Client: The target is a DUF1320 domain-containing protein: MAINFQFITKDDLETRVFEQFIDESEQEDIEATEAIEKQAIALVKSKLRKRFDVGIIFSDAPYEGRDLIIWAITGIVTYRLVRRNAARKVPSDFVKEYDEVKEWLNAVRDGKENPELPLPEEVEQKLVNWGNSTNQDLYNY

The starting binder is a nanobody: QVQLQESGGGLVQAGGSLRLSCAASGSISSMGPMGWYRQAPGKQREFVAISGIILEFSAGSVKGRFTISRDNAKNTVYLQMNSLEPEDTAVYYCNVLRSSQFYWGQGTQVTVSA

Predicted starting complex, target first:
């Protein structure tokens, strides 16, 4: 009956576009939806783990960029739910949303943007230890 | 090459409303996600809201007060800010992801007086 998400919430999925899929969920569809979120989490972890602490990202801990990760997961879950239920083709807006999320994740992975996501502990400790008055660009001459 | 221009900032009393706009110019056949960020003096830049094609999310601190929307025909993203508080005072920036590059606007100042 109730969907038990690991990271996102039902409210994150509730838009006019998703109400039908959520409200019509059967027991087997609930289990499939939970598996889709688990797969989406794994995909995002694979993109981010080299630069960020994915353990903290997917924890209950608050951090500034958490809603960006919710947006990314929701976009992937949305696409996969619609694809699972589509008779022939996924509507183009869902495909485009999924493509935008992937592009965003790849750009973040590649260092094109540094959203305020949790950093690995040893990187955080290094920044604290070096960040008092040290600036590599200004200091190393 | 993409250029972004924010507008709509200004001084407003607490409890008031503002609507920010961010227009993207250049050769854009399709835009990636567009977002709003803000930075108060002495603080780190923080996420405010993001819009893709069909999904919009606002940061928890502004959820229910700020609404992002997007006009793909005009390559423009909006931020409707209601119930403004002095803590919302900041420079507001928009960005867009296109061709694996993030483009940022110059920012617009929002000041909320008590």
């Amino acid at each position: 009956m109730a969907i038990n998400f690991q990271f996102i919430t039902k409210d994150d999925l509730e838009t006019r576009v998703f109400e039908q899929f959520i409200d019509e969920s059967e027991q087997e569809d609930i289990e499939a939806t939970e598996a889709i979120e688990k797969q989406a989490i794994a995909l995002v972890k694979s993109k981010l783990r080299k630069r960020f602490d994915v353990g903290i990202i997917f924890s209950d801990a608050p951090y500034e960029g958490r809603d960006l990760i919710i947006w990314a997961i929701t976009g992937i879950v949305t696409y996969r739910l619609v694809r699972r239920n589509a008779a022939r083709k996924v509507p183009s807006d869902f495909v485009k949303e999924y493509d935008e999320v992937k592009e965003w994740l790849n750009a973040v992975r590649d260092g094109k943007e540094n959203p305020e996501l949790p950093l690995p502990e040893e990187v955080e400790q290094k920044l604290v230890n070096w960040g008092n008055s040290t600036n590599q660009d200004l200091y190393n001459y | 090459q993409v250029q972004l221009q924010e507008s709509g900032g200004g001084l407003v009393q607490a409890g008031g409303s503002l609507r920010l706009s961010c227009a993207a110019s250049g050769s854009i056949s399709s835009m990636g996600p567009m977002g709003w960020y803000r930075q108060a003096p002495g603080k780190q830049r923080e996420f405010v809201a993001i819009s893709g094609i069909i999904l919009e999310f606002s940061a928890g601190s502004v959820k229910g007060r700020f609404t992002i929307s997007r006009d793909n025909a005009k390559n423009t993203v909006y931020l409707q800010m209601n119930s403004l508080e002095p803590e919302d005072t900041a420079v507001y920036y928009c960005n867009v992801l296109r061709s694996s590059q993030f483009y940022w606007g110059q920012g617009t100042q929002v000041t909320v007086s008590a």

Where do they meet?

Consultant: Mostly along target helices, where Leu68, Trp71 and Trp104 offer nonpolar surface among acidic residues such as Asp67, Glu97 and Glu100. All structures and outcomes here are computed predictions about the interface, not measurements. Numbering runs sequentially along each chain, without an antibody scheme.

Client: Binder Pro33, in CDR1, rests against target Trp71, Glu100 and Trp104. What does Pro33 to Arg do to affinity?

Consultant: It sharply reduces predicted affinity, leaving no reliable binding arrangement. A long, charged side chain probably fits poorly where compact proline meets two tryptophans.

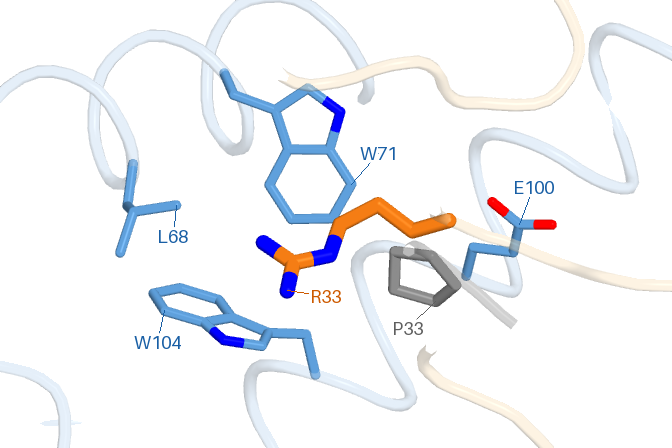
Binder Pro33 to Arg, with the old side chain gray, the new one orange, and target Leu68, Trp71, Glu100 and Trp104 blue. Here and below, any dashes link polar atoms that lie close in one sampled model; the text counts only contacts that most of the models share.

Client: In CDR3, Phe102 contacts target Trp104, Ala107, Lys112 and Glu113. Would Phe102 to Ile make a poorer binder?

Consultant: Yes, a poorer one is predicted. Isoleucine keeps only target Glu113, and binder Ile53 loses a backbone hydrogen bond to target Glu100. The broad ring seems necessary to span this patch.

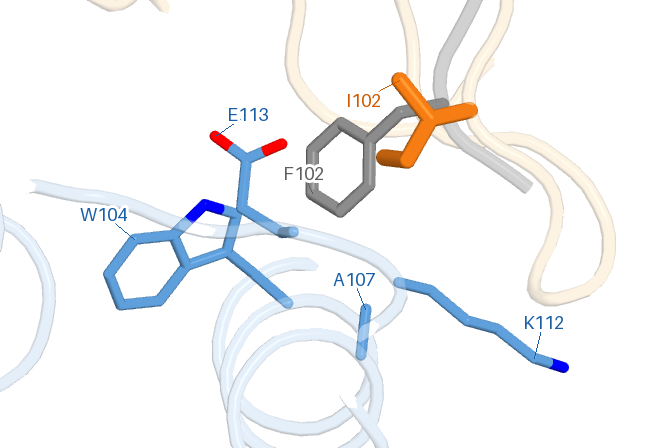
Binder Phe102 to Ile beside target Trp104, Ala107, Lys112 and Glu113.

Client: Ser58, in CDR2, only grazes target Asp67. Does Ser58 to Tyr improve the fit?

Consultant: No, modelled binding worsens greatly, and the binder's placement becomes uncertain. Serine's faint contact does not explain that.

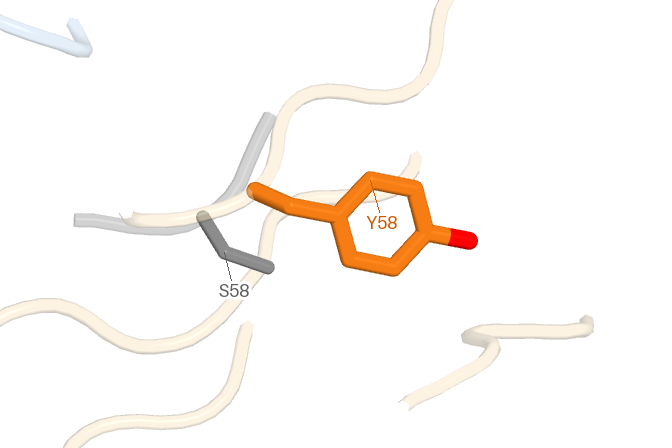
Binder Ser58 to Tyr, with no target residue close enough to draw.

Client: Which way does binding move with the smaller substitution Ser58 to Ala?

Consultant: Steeply downward in the prediction, again without a dependable arrangement. Since both larger and smaller residues fare badly in this design, bulk alone is an unlikely cause.

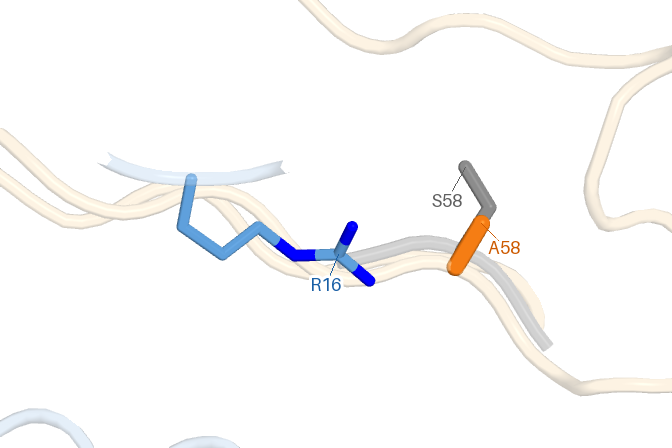
Binder Ser58 to Ala near target Arg16.

Client: Leu97, in CDR3, lies against target Glu103, Trp104 and Ala107. How would Leu97 to Phe fare against the current lead?

Consultant: Likely worse. The ring keeps those partners, but binder Pro33 loses target Trp104, while binder Ile53 and Arg70 lose their polar links to target Glu100. The extra bulk may disturb neighboring contacts.

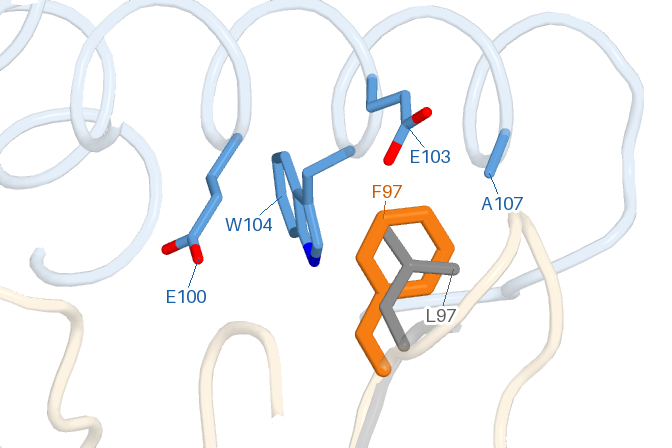
Binder Leu97 to Phe beside target Glu100, Glu103, Trp104 and Ala107.

Client: Ala59, in CDR2, brushes target Asp67. What does Ala59 to Lys do to affinity?

Consultant: It greatly lowers computed affinity, and no convincing complex emerges. The cause is unclear, but a nearby acid evidently does not guarantee that a positive charge helps.

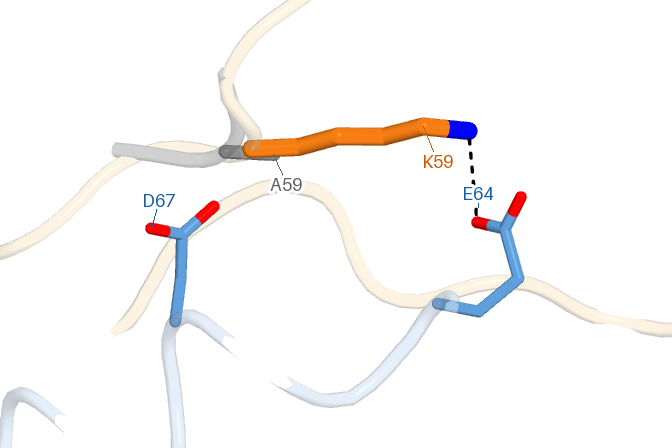
Binder Ala59 to Lys near target Glu64 and Asp67.

Client: Leu55, in CDR2, leans on target Thr74 and Glu97. Suppose Leu55 to Gly were present: would binding suffer?

Consultant: Yes, severely, according to the prediction, which cannot place the binder reliably. Glycine removes the packing side chain and may also loosen the loop.

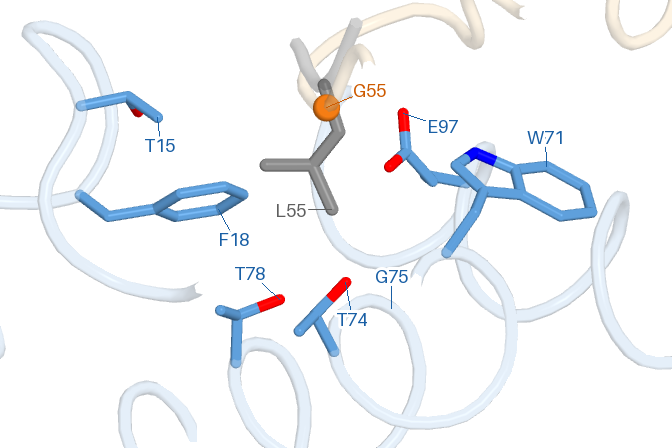
Binder Leu55 to Gly among target residues including Trp71, Thr74, Thr78 and Glu97.

Client: Ile53, in CDR2, touches target Asp93, Lys96 and Glu100, and its backbone hydrogen-bonds to target Glu97 and Glu100. Does Ile53 to Asp improve complementarity?

Consultant: No, predicted binding is far worse. Aspartate gains a salt bridge to target Lys96 but sits near target Asp93 and Glu100, where repulsion probably outweighs it. The backbone bond to Glu100 disappears, and binder Pro33 and Phe102 lose some packing.

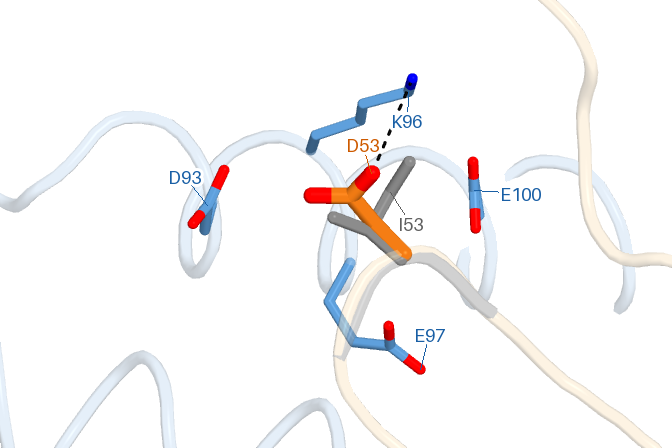
Binder Ile53 to Asp beside target Asp93, Lys96, Glu97 and Glu100.

Client: Back at binder Pro33, by the target's tryptophans, which direction does Pro33 to Glu take binding?

Consultant: Far downward, as modelled, with no trustworthy placement. Both charges now fare badly here, suggesting that proline's compact shape or rigid backbone is what matters.

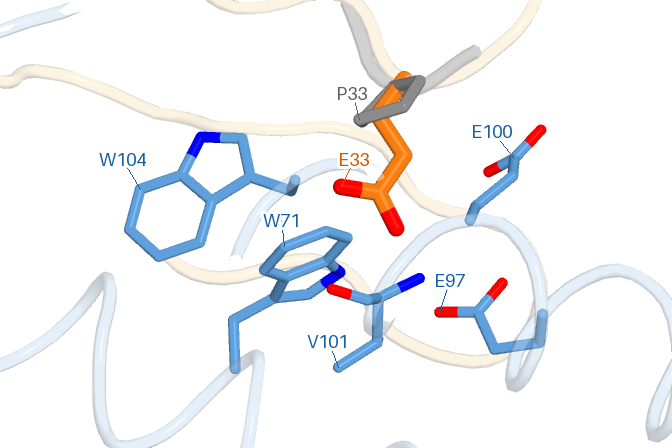
Binder Pro33 to Glu, overlaid on the earlier design's pose, with target Trp71, Glu97, Glu100, Val101 and Trp104.

Client: Ile50, in CDR2, sits against target Leu68 and Trp71. How would an Ile50 to Tyr variant compare?

Consultant: Likely much worse, with no clear binding geometry. Tyrosine may be too large for this nonpolar spot. The starting design remains the current lead.

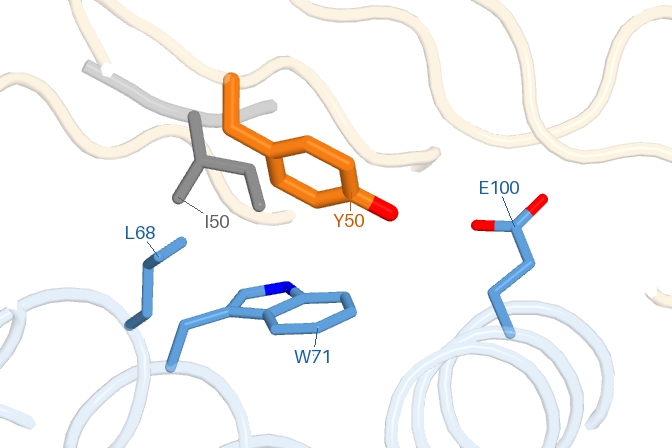
Binder Ile50 to Tyr beside target Leu68, Trp71 and Glu100.

Client: Phe57, in CDR2, contacts target Asp12, Ile70, Trp71 and Thr74. What does Phe57 to Gln do to affinity?

Consultant: It raises predicted affinity, so this variant becomes the current lead. Glutamine lies against target Asp67 and Trp71, and binder Leu55 gains a backbone hydrogen bond to that tryptophan. A slimmer, polar side chain may suit the acidic surroundings and let the loop settle.

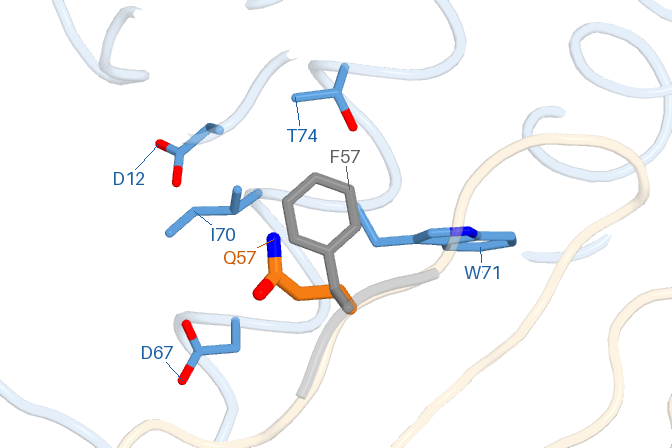
Binder Phe57 to Gln beside target Asp12, Asp67, Ile70, Trp71 and Thr74.

Client: Binder Gly52 skims target Trp71, Glu97 and Glu100, binder Ser58 grazes target Asp67, and CDR3's Ser100 has a backbone hydrogen bond with target Glu103. Would Gly52 to Gln, Ser58 to Asp and Ser100 to Arg together make a poorer binder?

Consultant: Yes, a far poorer one is expected, with no credible docking. Crowding at binder position 52 or repulsion at 58 is plausible, but the three effects cannot be separated.

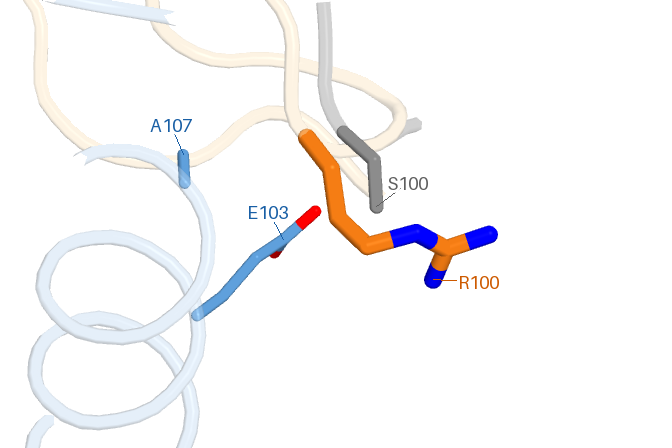
Binder Ser100 to Arg, overlaid on the earlier design's pose, with target Glu103 and Ala107.

Client: Gly32, in CDR1, hardly reaches target Glu100. Does Gly32 to His improve the fit?

Consultant: No, computed binding worsens greatly. Histidine hydrogen-bonds to target Glu100, but binder Ile53 and Arg70 lose their polar links to it, and binder Pro33 loses target Trp104. The new bond seems to come at the expense of more useful contacts.

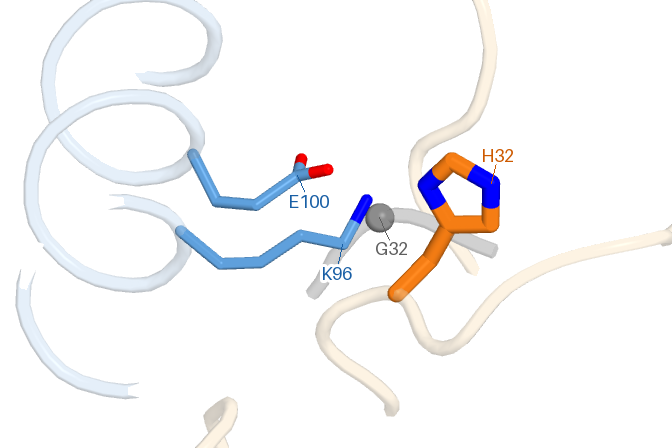
Binder Gly32 to His near target Lys96 and Glu100.

Client: Binder Ile54 touches target Asp93, Phe94 and Glu97, next to binder Leu55 on target Thr74 and Glu97. Which way does binding go with Gly32 to Arg, Ile54 to Val and Leu55 to Asn combined?

Consultant: Downward: predicted binding deteriorates. Arginine forms salt bridges with target Glu100 and Glu113, valine keeps isoleucine's partners, and asparagine hydrogen-bonds to target Thr78 and Glu97. However, the binder shifts, and its Pro33 leaves target Glu100 and Trp104. Lost packing may outweigh the polar gains, though no single substitution can be blamed.

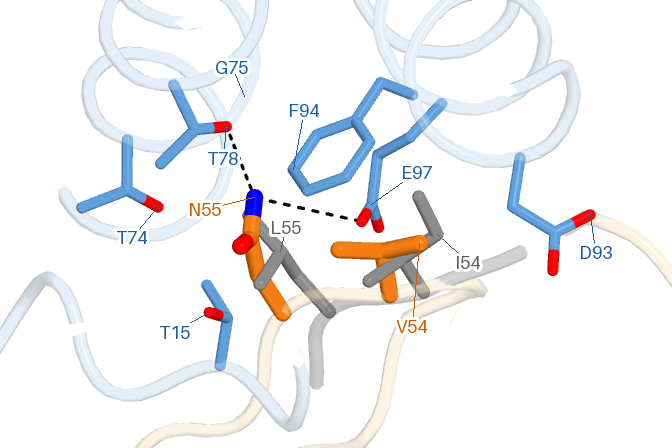
Binder Leu55 to Asn and Ile54 to Val among target residues including Thr74, Thr78, Asp93, Phe94 and Glu97.

Client: Ser51, in CDR2, brushes target Trp71, binder Ala59 brushes target Asp67, and binder Phe102 covers the target's Trp104 patch. How would Ser51 to Trp, Ala59 to Lys and Phe102 to Lys fare together?

Consultant: Likely far worse than the current lead. The binder moves, and its Lys59 pairs with target Asp12, but its Trp51 and Lys102 find no lasting partner. Losing the phenylalanine ring plausibly contributes, given the earlier isoleucine result.

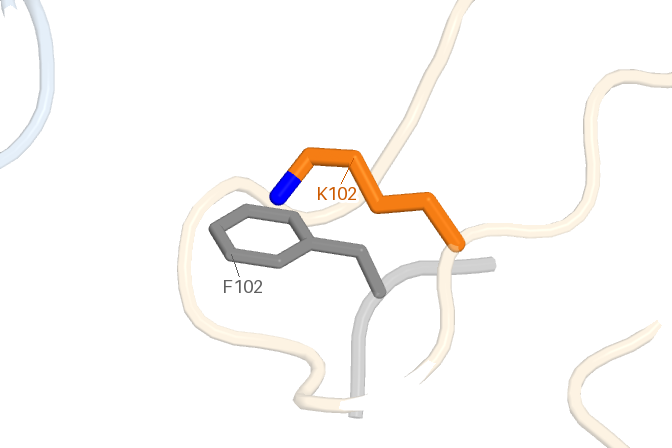
Binder Phe102 to Lys, with the old binder overlaid on the new pose and no target residue close enough to draw.

Client: Returning to binder Ile53, against target Asp93, Lys96 and Glu100, what does Ile53 to Thr do to affinity?

Consultant: It raises modelled affinity and joins Gln57 in the current lead. Threonine keeps both backbone bonds and the packing against target Asp93 and Lys96, and adds a hydrogen bond to target Glu100. It probably works by keeping isoleucine's branched shape while offering a hydroxyl, without aspartate's charge.

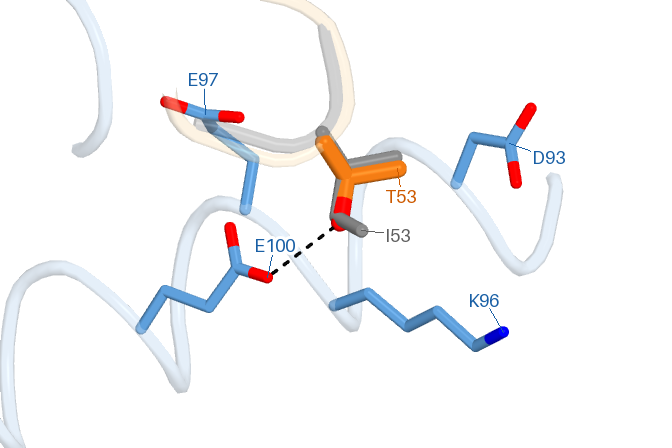
Binder Ile53 to Thr beside target Asp93, Lys96, Glu97 and Glu100.

Client: Binder Gly52 and Ser58 touch the target only lightly, and CDR3's Arg98 has no consistent contact. Would Gly52 to Ser, Ser58 to Tyr and Arg98 to Lys make a poorer binder?

Consultant: No, a better one is predicted, and all three are kept. Binder Ser52 hydrogen-bonds to target Trp71 and Glu97, while Tyr58 and Lys98 merely skim target Asp67 and Glu103, respectively. Binder Leu55 gains packing against target Trp71 but loses its backbone bonds, and binder Arg70 loses its salt bridge. Serine's bonds could explain the gain, but no variant isolates them. Tyr58, so damaging alone in the starting design, is tolerated here for reasons the contacts do not reveal.

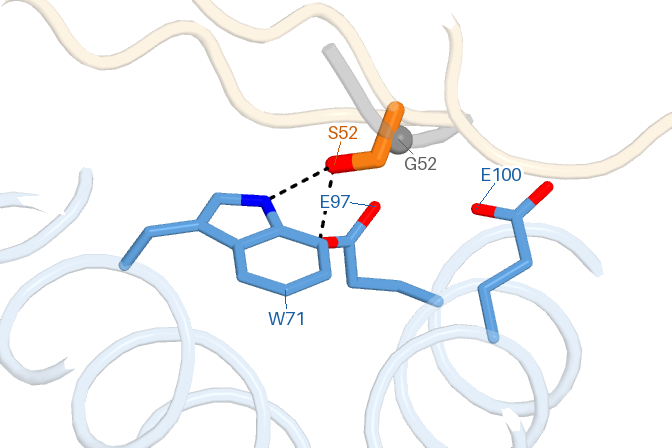
Binder Gly52 to Ser beside target Trp71, Glu97 and Glu100.

Client: Which design is best overall?

Consultant: The one carrying Gly52 to Ser, Ile53 to Thr, Phe57 to Gln, Ser58 to Tyr and Arg98 to Lys: QVQLQESGGGLVQAGGSLRLSCAASGSISSMGPMGWYRQAPGKQREFVAISSTILEQYAGSVKGRFTISRDNAKNTVYLQMNSLEPEDTAVYYCNVLKSSQFYWGQGTQVTVSA

It is predicted to bind far better than the start, with a confidently modelled interface.

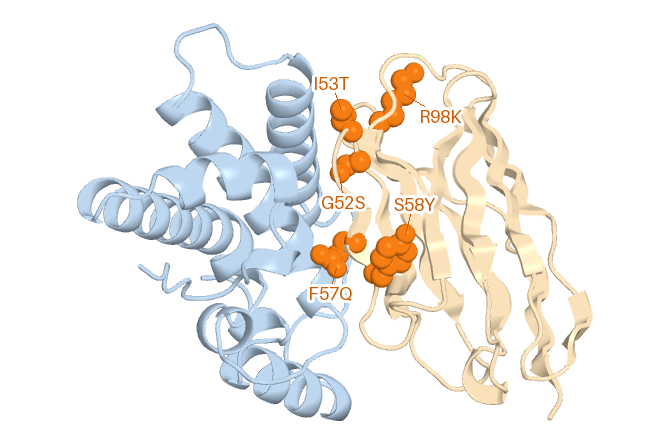
The whole final complex, with the target pale blue, the binder pale orange and the changed side chains as orange spheres.

Client: So what does this target want from a binder?

Consultant: The predictions favor nonpolar packing around target Trp71 and Trp104, edged with neutral polar groups. On the binder, that means compact Pro33, aliphatic Ile50, Leu55 and Leu97, and aromatic Phe102, with Phe47 and Ile54 adding contact. In CDR2, they favor threonine at 53 facing target Glu100, glutamine at 57 and, less certainly, serine at 52.

They disfavor charge at binder position 33, an acid at 53, larger rings at 50 or 97, and stripping down 55 or 102. Enlarging 32 or 59 looks risky, and 58 depends on context. A new salt bridge or hydrogen bond is not expected to help when it costs the packing around the target's tryptophans.